# Fitting a minibinder to a NUDIX hydrolase, swap by swap

How does a small helical protein grip a surface that mixes oily side chains, polar backbone and charges? Covering a nonpolar group usually pays, but a polar group stripped of its water needs a new partner. That is the problem posed by a site of strands, helices and loops on a NUDIX hydrolase from an Oscillospiraceae bacterium.

Target sequence: MPFYEQKTAGKKVFSGKVFDVHVDEVVQSDGRNTVREVVEHCGGVCIAAVDDEENIYFVKQYRYAAGKELLELPAGKLGKGEQPEAAALRELKEETGVVSSNIYFLGKFLPTPGYSSEIIYLYYAKIASVGEQSLDEGELLACEKMNINDAVRMAVNGKIEDGKTIALLLMVDGLRKMRQKDEK

Starting binder, with 67 residues in three helices and their loops: DKEFREFAQVIMRYGDREWNEEMLEYYQDQLEFAERYGEAKGYTEEMIENYKDLIALYEAYLKEEEQ

Computed backbone of the complex, before any changes:
Amino acid sequence: MPFYEQKTAGKKVFSGKVFDVHVDEVVQSDGRNTVREVVEHCGGVCIAAVDDEENIYFVKQYRYAAGKELLELPAGKLGKGEQPEAAALRELKEETGVVSSNIYFLGKFLPTPGYSSEIIYLYYAKIASVGEQSLDEGELLACEKMNINDAVRMAVNGKIEDGKTIALLLMVDGLRKMRQKDEK
Amino acid sequence: DKEFREFAQVIMRYGDREWNEEMLEYYQDQLEFAERYGEAKGYTEEMIENYKDLIALYEAYLKEEEQ
């Protein structure tokens, strides 16, 4: 029998700009009752954009909760009613100026499934052109690019701490390596 | 776009059947949304053509696996 838990009651205990917090009563698949504290989050996207010279675009921004600046692949939250792929292309262009129409969905990433509903949709994009960065009001971030093999070395050496960035970078690198094997 | 199709085929070859069925459904949903709301939601004709190409590739691949 698969495991499951079904909500029987719930209370929103916090309503914020970014997320809500619920305290839910659930019944587990064996009939037991327990309580779950859940962060309800709308989700987001993360994009690995690679050019013909094997450079990948990163951003740097301060992450208040972590208390420091992080190096990350371009990412952002889903807008209301926005499809993930449209959000990915929008965020990529806003944060890096990169425009792409050649985008691949690589799957879902659950940052913290132990208590958050957040789903991040992961994309790989081939670059069509690079224009001007167009950040949202109040956003501060810098764009930089580097060779993808150097980026992978940084991840392996513990110099990238953002989970979605590590996951997506290594997924893209793995697919590139599989392609190289097929061509031999 | 040849490069676009070739990389998609790598993803298919290394996916299992369930994954490839999920990807087909994903692109079918994206195409339906893009055709219904395209201009208003920023979808381009190139994106729509790419969805059609991906759907065709996934359908052909999954049909071959059944044989």

All structures and binding outcomes here are computed predictions, not measurements. Each step makes one or more swaps in the reference, meaning the best design so far.

## Step 1: I11->A

Q: What does I11->A do in the binder's first helix?

A: Computed binding goes up, and this becomes the reference. Alanine touches target Y104 and L175, just as isoleucine does. Binder F4 loses a backbone hydrogen bond to target Y104 but now meets target I103 and Y124, while binder F7 reaches target L106. The smaller side chain may let the neighboring rings settle more snugly.

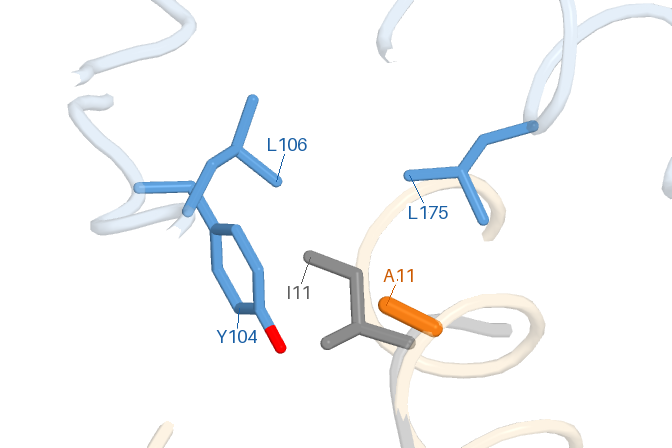
I11->A near target Y104, L106 and L175, with the old side chain gray, the new one orange and target residues blue. Here and below, any dashes link polar atoms that lie close in one sampled model; only those that persist from model to model count as bonds in the text.

## Step 2: A8->V + V10->T + Y26->R

Q: How does the binder fare with A8->V + V10->T + Y26->R?

A: The predicted effect is positive, and all three swaps carry forward. In helix 1, position 8 still touches target Y104, and position 10 target M178 and R179. In helix 2, arginine stays against target F105 but gives up tyrosine's hydrogen bonds to target E85 and Y123. Added packing elsewhere, including binder Y58 against target Y104, may compensate, though no single swap can take the credit.

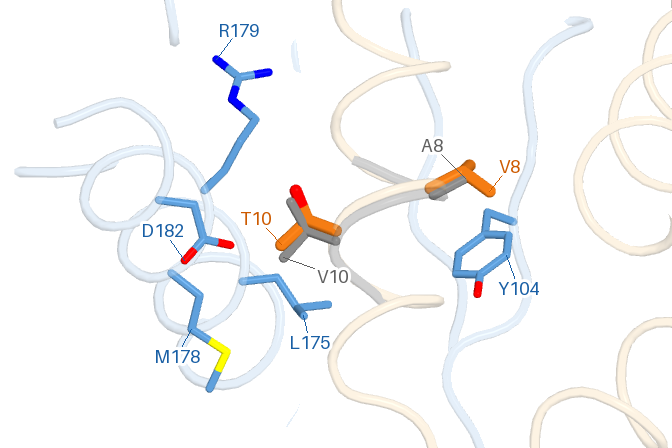
V10->T and A8->V with target Y104, L175, M178 and R179.

## Step 3: F7->W + R13->K + M23->Y

Q: What follows from F7->W + R13->K + M23->Y?

A: Computed binding goes down sharply, so the reference stands. Tryptophan reaches target R176 but loses phenylalanine's contacts with target Y104 and L106. Lysine preserves the salt bridge to target D182, and tyrosine adds a hydrogen bond to the backbone of target F105. The bulkier rings may disturb the fit, but their effects cannot be separated.

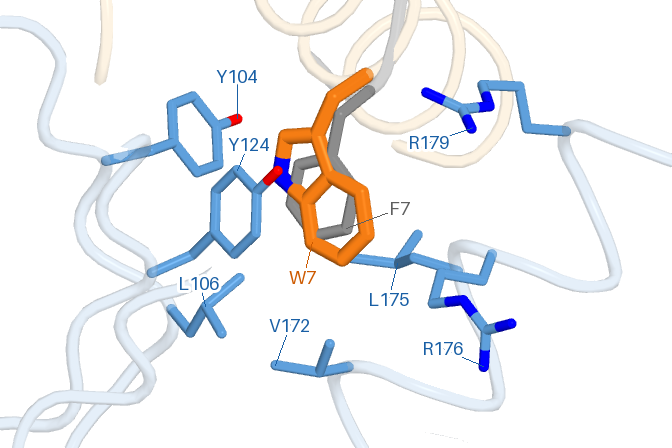
F7->W among target Y104, L106, Y124, V172, L175 and R176.

## Step 4: D1->N + E3->L + N50->Q

Q: Where does D1->N + E3->L + N50->Q lead?

A: The modelled interaction gets weaker, and the swaps are dropped. Binder positions 1 and 3 lose salt bridges to target K126 and R179, respectively. In helix 3, glutamine rests on target N102 without asparagine's hydrogen bonds to the backbone of target S101 and I103. Its extra carbon plausibly misplaces the amide, although the lost charge pairs could also matter.

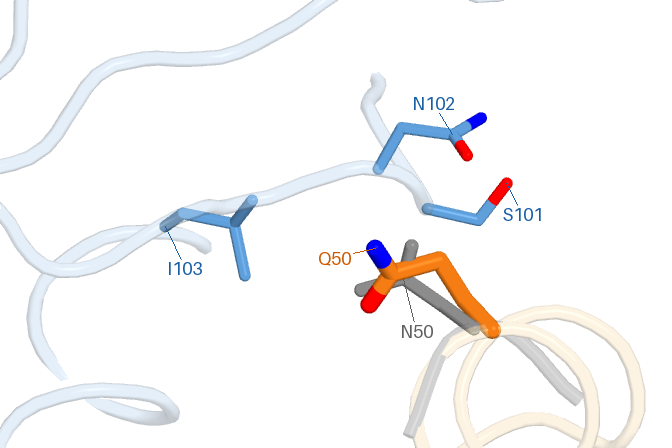
N50->Q beside target S101, N102 and I103.

## Step 5: Y58->I

Q: What happens with Y58->I in the binder's third helix?

A: Computed binding stays about level, and the reference keeps tyrosine. Isoleucine loses both the hydrogen bond and the packing with target Y104. Meanwhile, binder R26 and Y27 gain polar contacts with target E85, which may offset the loss.

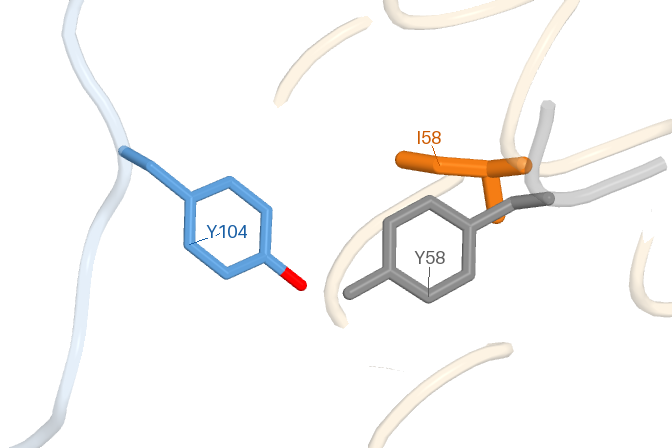
Y58->I next to target Y104.

## Step 6: F4->R + E6->H + R26->V

Q: How does F4->R + E6->H + R26->V play out?

A: The combination is computed to be strongly unfavorable and is discarded. The binder can no longer be placed reliably, so its new contacts are unknown. In the reference, binder F4 nestles among target N102, I103, Y104, Y124 and K126, binder E6 pairs with target R179, and binder R26 touches target F105. Replacing such a well-surrounded ring with a charge is one likely cause.

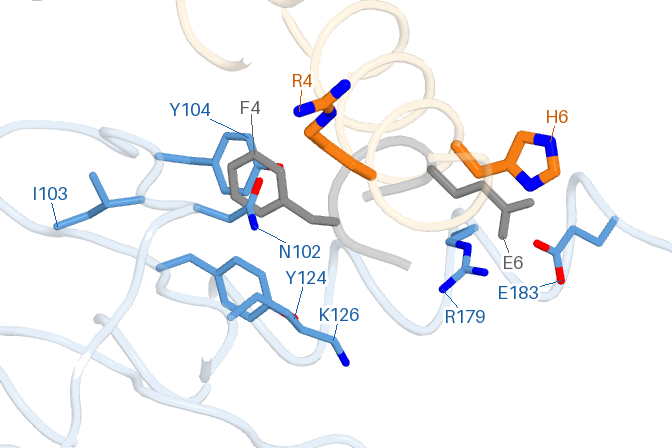
F4->R and E6->H with target N102, Y104, Y124, K126 and R179.

## Step 7: D1->N

Q: What does D1->N do by itself?

A: The predicted effect is roughly neutral, leaving the reference unchanged. At the binder's tip, asparagine removes a repulsion from target D52 but reduces the salt bridge with target K126 to simple contact. These may cancel, which suggests that the loss in step 4 involves the other swaps.

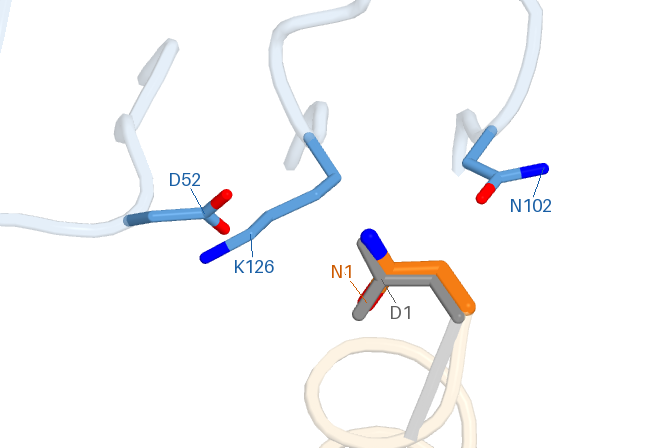
D1->N near target D52, N102 and K126.

## Step 8: D1->N + W19->R + E46->G + E49->A

Q: What comes of D1->N + W19->R + E46->G + E49->A?

A: The modelled interaction gets stronger, and all four swaps enter the reference. Where tryptophan in helix 2 leans on target F105, arginine hydrogen-bonds to the backbone of target F105 and L106. Binder N1 again touches target K126, position 46 still only grazes target S101, and position 49 has no lasting contact either way. Arginine's donors suit exposed backbone carbonyls, making it a plausible contributor, but removing three negative charges could also help.

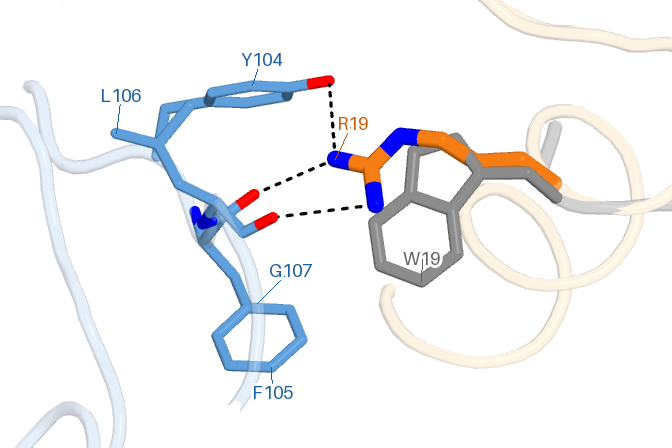
W19->R alongside target Y104, F105, L106 and G107.

## Step 9: F4->L + R19->L + R26->I + F33->L

Q: How does the design respond to F4->L + R19->L + R26->I + F33->L?

A: Computed binding goes down steeply, and nothing is kept. Binder L4 retains target N102 and Y124 but misses target I103, Y104 and K126. Binder positions 19 and 26 let go of the strand around target F105, and position 33 now only brushes target Q83. Oily character alone seems a poor substitute for a ring's shape or arginine's reach.

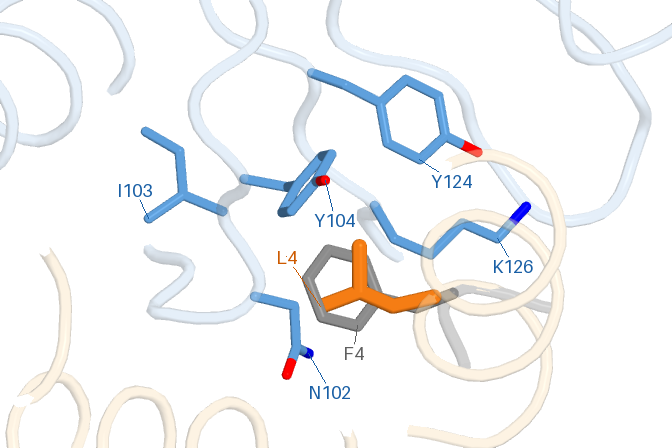
F4->L among target N102, I103, Y104, Y124 and K126.

## Step 10: R13->A + Y14->L + R26->F

Q: What is the result of R13->A + Y14->L + R26->F?

A: The predicted effect is negative, so the reference holds. Target D182 loses both its salt bridge with binder R13 and its hydrogen bond with binder Y14, although leucine still touches target M178. Phenylalanine keeps contact with target F105 and adds target E85, apparently too little to repay the lost polar pairing.

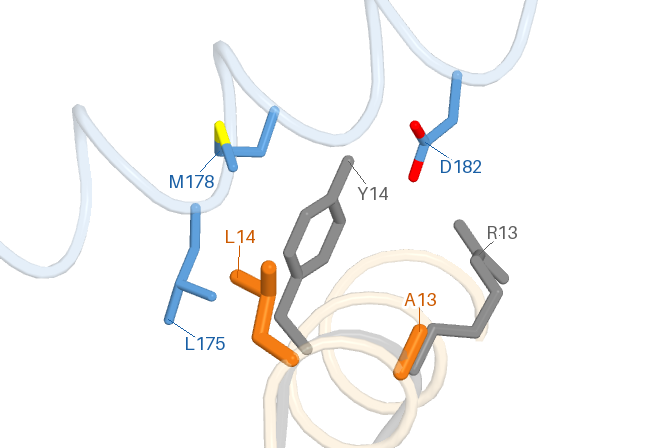
Y14->L and R13->A facing target L175, M178 and D182.

## Step 11: K41->G

Q: What does K41->G do at the end of the binder's second helix?

A: The modelled interaction is essentially unchanged, and lysine stays. It only skims target A86, and glycine makes no persistent contact, so there seems to be little at stake here.

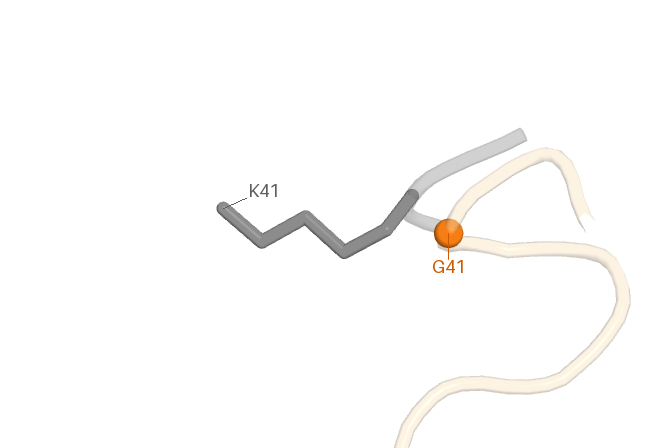
K41->G, with no target residue near enough to draw.

## Step 12: F7->A + Y27->L + G46->M

Q: Where does F7->A + Y27->L + G46->M take the design?

A: The modelled interaction gets much weaker, and the swaps are set aside. Alanine keeps target Y124 but loses target L106, V172 and L175, probably leaving a nonpolar hollow unfilled. Leucine loses tyrosine's contact with target Y104 and its hydrogen bond to the backbone of target F105. Methionine settles against target S101 without rescuing the combination.

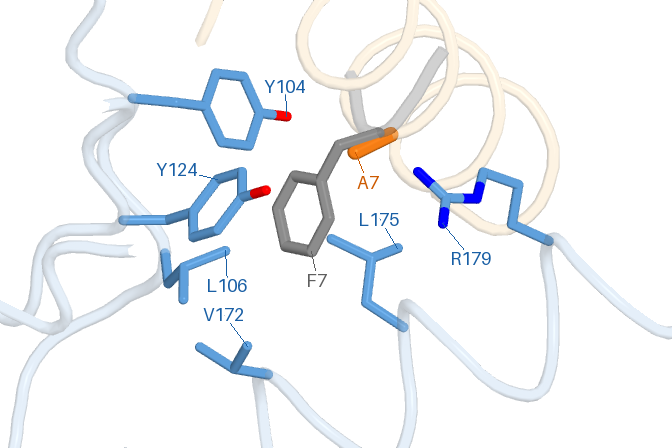
F7->A among target Y104, L106, Y124, V172 and L175.

## Step 13: E65->Q

Q: How does E65->Q affect the binder?

A: Computed binding holds about steady, and the swap is not adopted. Neither side chain engages the target from this far end of helix 3, which fits the neutral result.

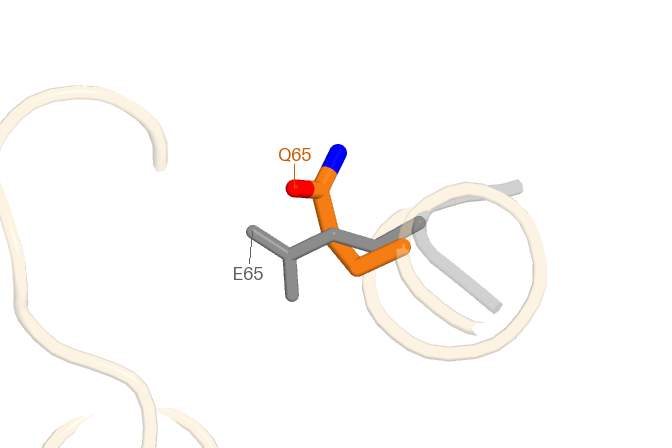
E65->Q, with no target residue within drawing range.

## Step 14: F4->S + R13->D + Y27->F + K41->Y

Q: What happens under F4->S + R13->D + Y27->F + K41->Y?

A: The predicted effect is strongly negative, so the reference remains. Serine trades the ring's broad packing for a hydrogen bond to target N102. Aspartate cannot maintain the salt bridge to target D182. Binder F27 still touches target Y104 but lacks the hydroxyl that bonds to the backbone of target F105, and binder Y41 finds no stable partner. Several losses probably add up.

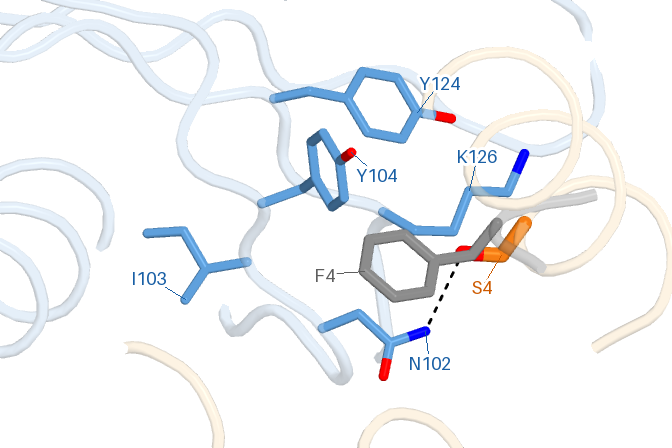
F4->S beside target N102, I103, Y104, Y124 and K126.

## Step 15: F33->Y + Y43->F + Y51->T

Q: What does F33->Y + Y43->F + Y51->T bring?

A: The trio is computed to be favorable and becomes the reference. The rings at binder positions 33 and 43 both stay against target Q83. Threonine gives up tyrosine's hydrogen bond to target E85, but binder Q30 supplies one, binder M47 moves against that same glutamate, and binder L54 meets target Y104. A smaller residue at 51 may allow this rearrangement, though it is not tested alone. The gain comes despite binder R19 losing its bond to the backbone of target F105.

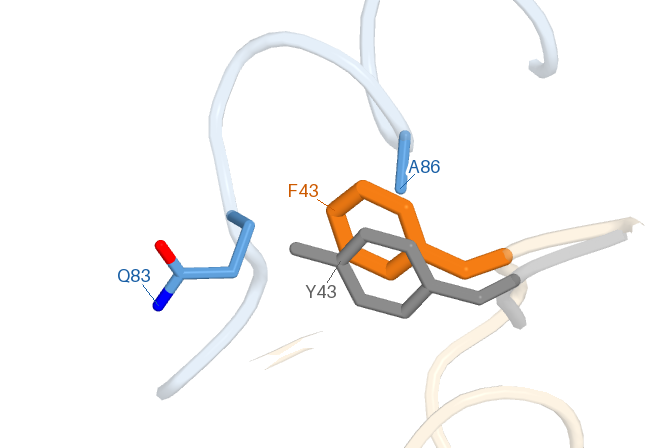
Y43->F near target Q83 and A86.

## Step 16: F4->W + F7->H + R26->I + N50->Q

Q: How does F4->W + F7->H + R26->I + N50->Q turn out?

A: Computed binding goes down by a wide margin, and the reference is retained. No trustworthy bound arrangement emerges, so new contacts cannot explain the result. The swaps alter both phenylalanines beside target Y104 and Y124, the arginine on target F105 and the asparagine bonded to the target backbone. Any of these could contribute.

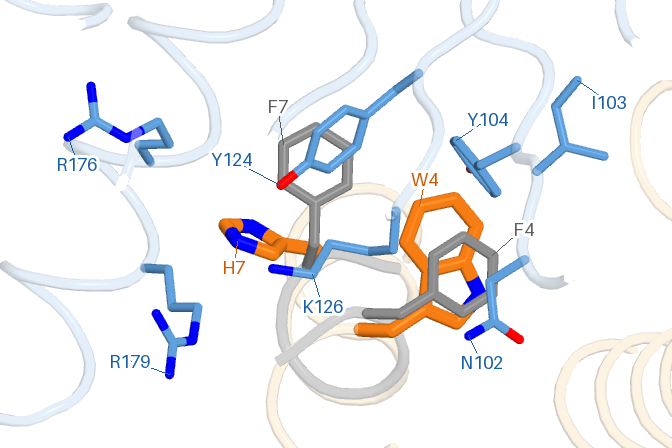
F4->W and F7->H with target N102, Y104, Y124, K126 and R176.

## The resulting design

The best design overall comes from step 15, with predicted binding far above the start. It carries D1->N + A8->V + V10->T + I11->A + W19->R + Y26->R + F33->Y + Y43->F + E46->G + E49->A + Y51->T.

Final sequence: NKEFREFVQTAMRYGDRERNEEMLERYQDQLEYAERYGEAKGFTEGMIANTKDLIALYEAYLKEEEQ

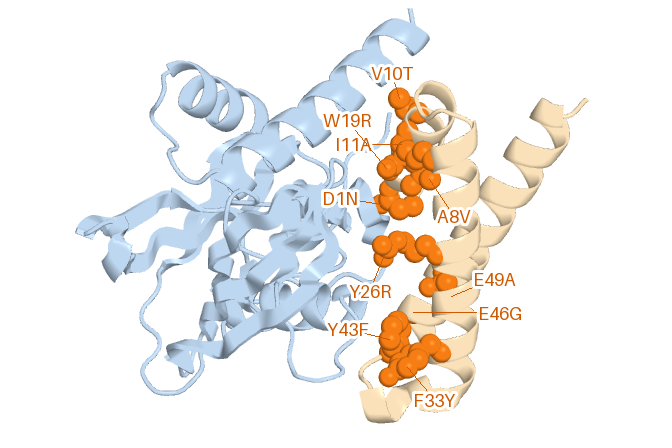
The whole final complex, with the target pale blue, the binder pale orange and side chains that differ from the start as orange spheres.

## What this target wants from a binder

The predictions favor phenylalanines at binder positions 4 and 7, covering the patch around target Y104, Y124 and L175. Every design that changes either has far weaker computed binding, although other swaps always come along. Nearby, at binder position 11, alanine is favored over isoleucine, the only gain traced to a single swap.

Around this core, the favored designs offer hydrogen bonds to the target's backbone: binder R19 to target L106, binder Y27 to target F105, and binder N50 to target S101 and I103. They also match the charged rim, with binder R13 and Y14 at target D182, binder E6 at target R179 and binder E3 at target K126. Aromatic rings at binder positions 33 and 43 cover target Q83, and binder Q30 partners target E85.

The predictions argue against shrinking, enlarging or charging the core phenylalanines, and against trading the polar side chains at binder positions 13, 14, 19 and 27 for purely nonpolar ones. The single swaps tried at binder positions 1, 41, 58 and 65 make little computed difference, so those places appear to allow more freedom.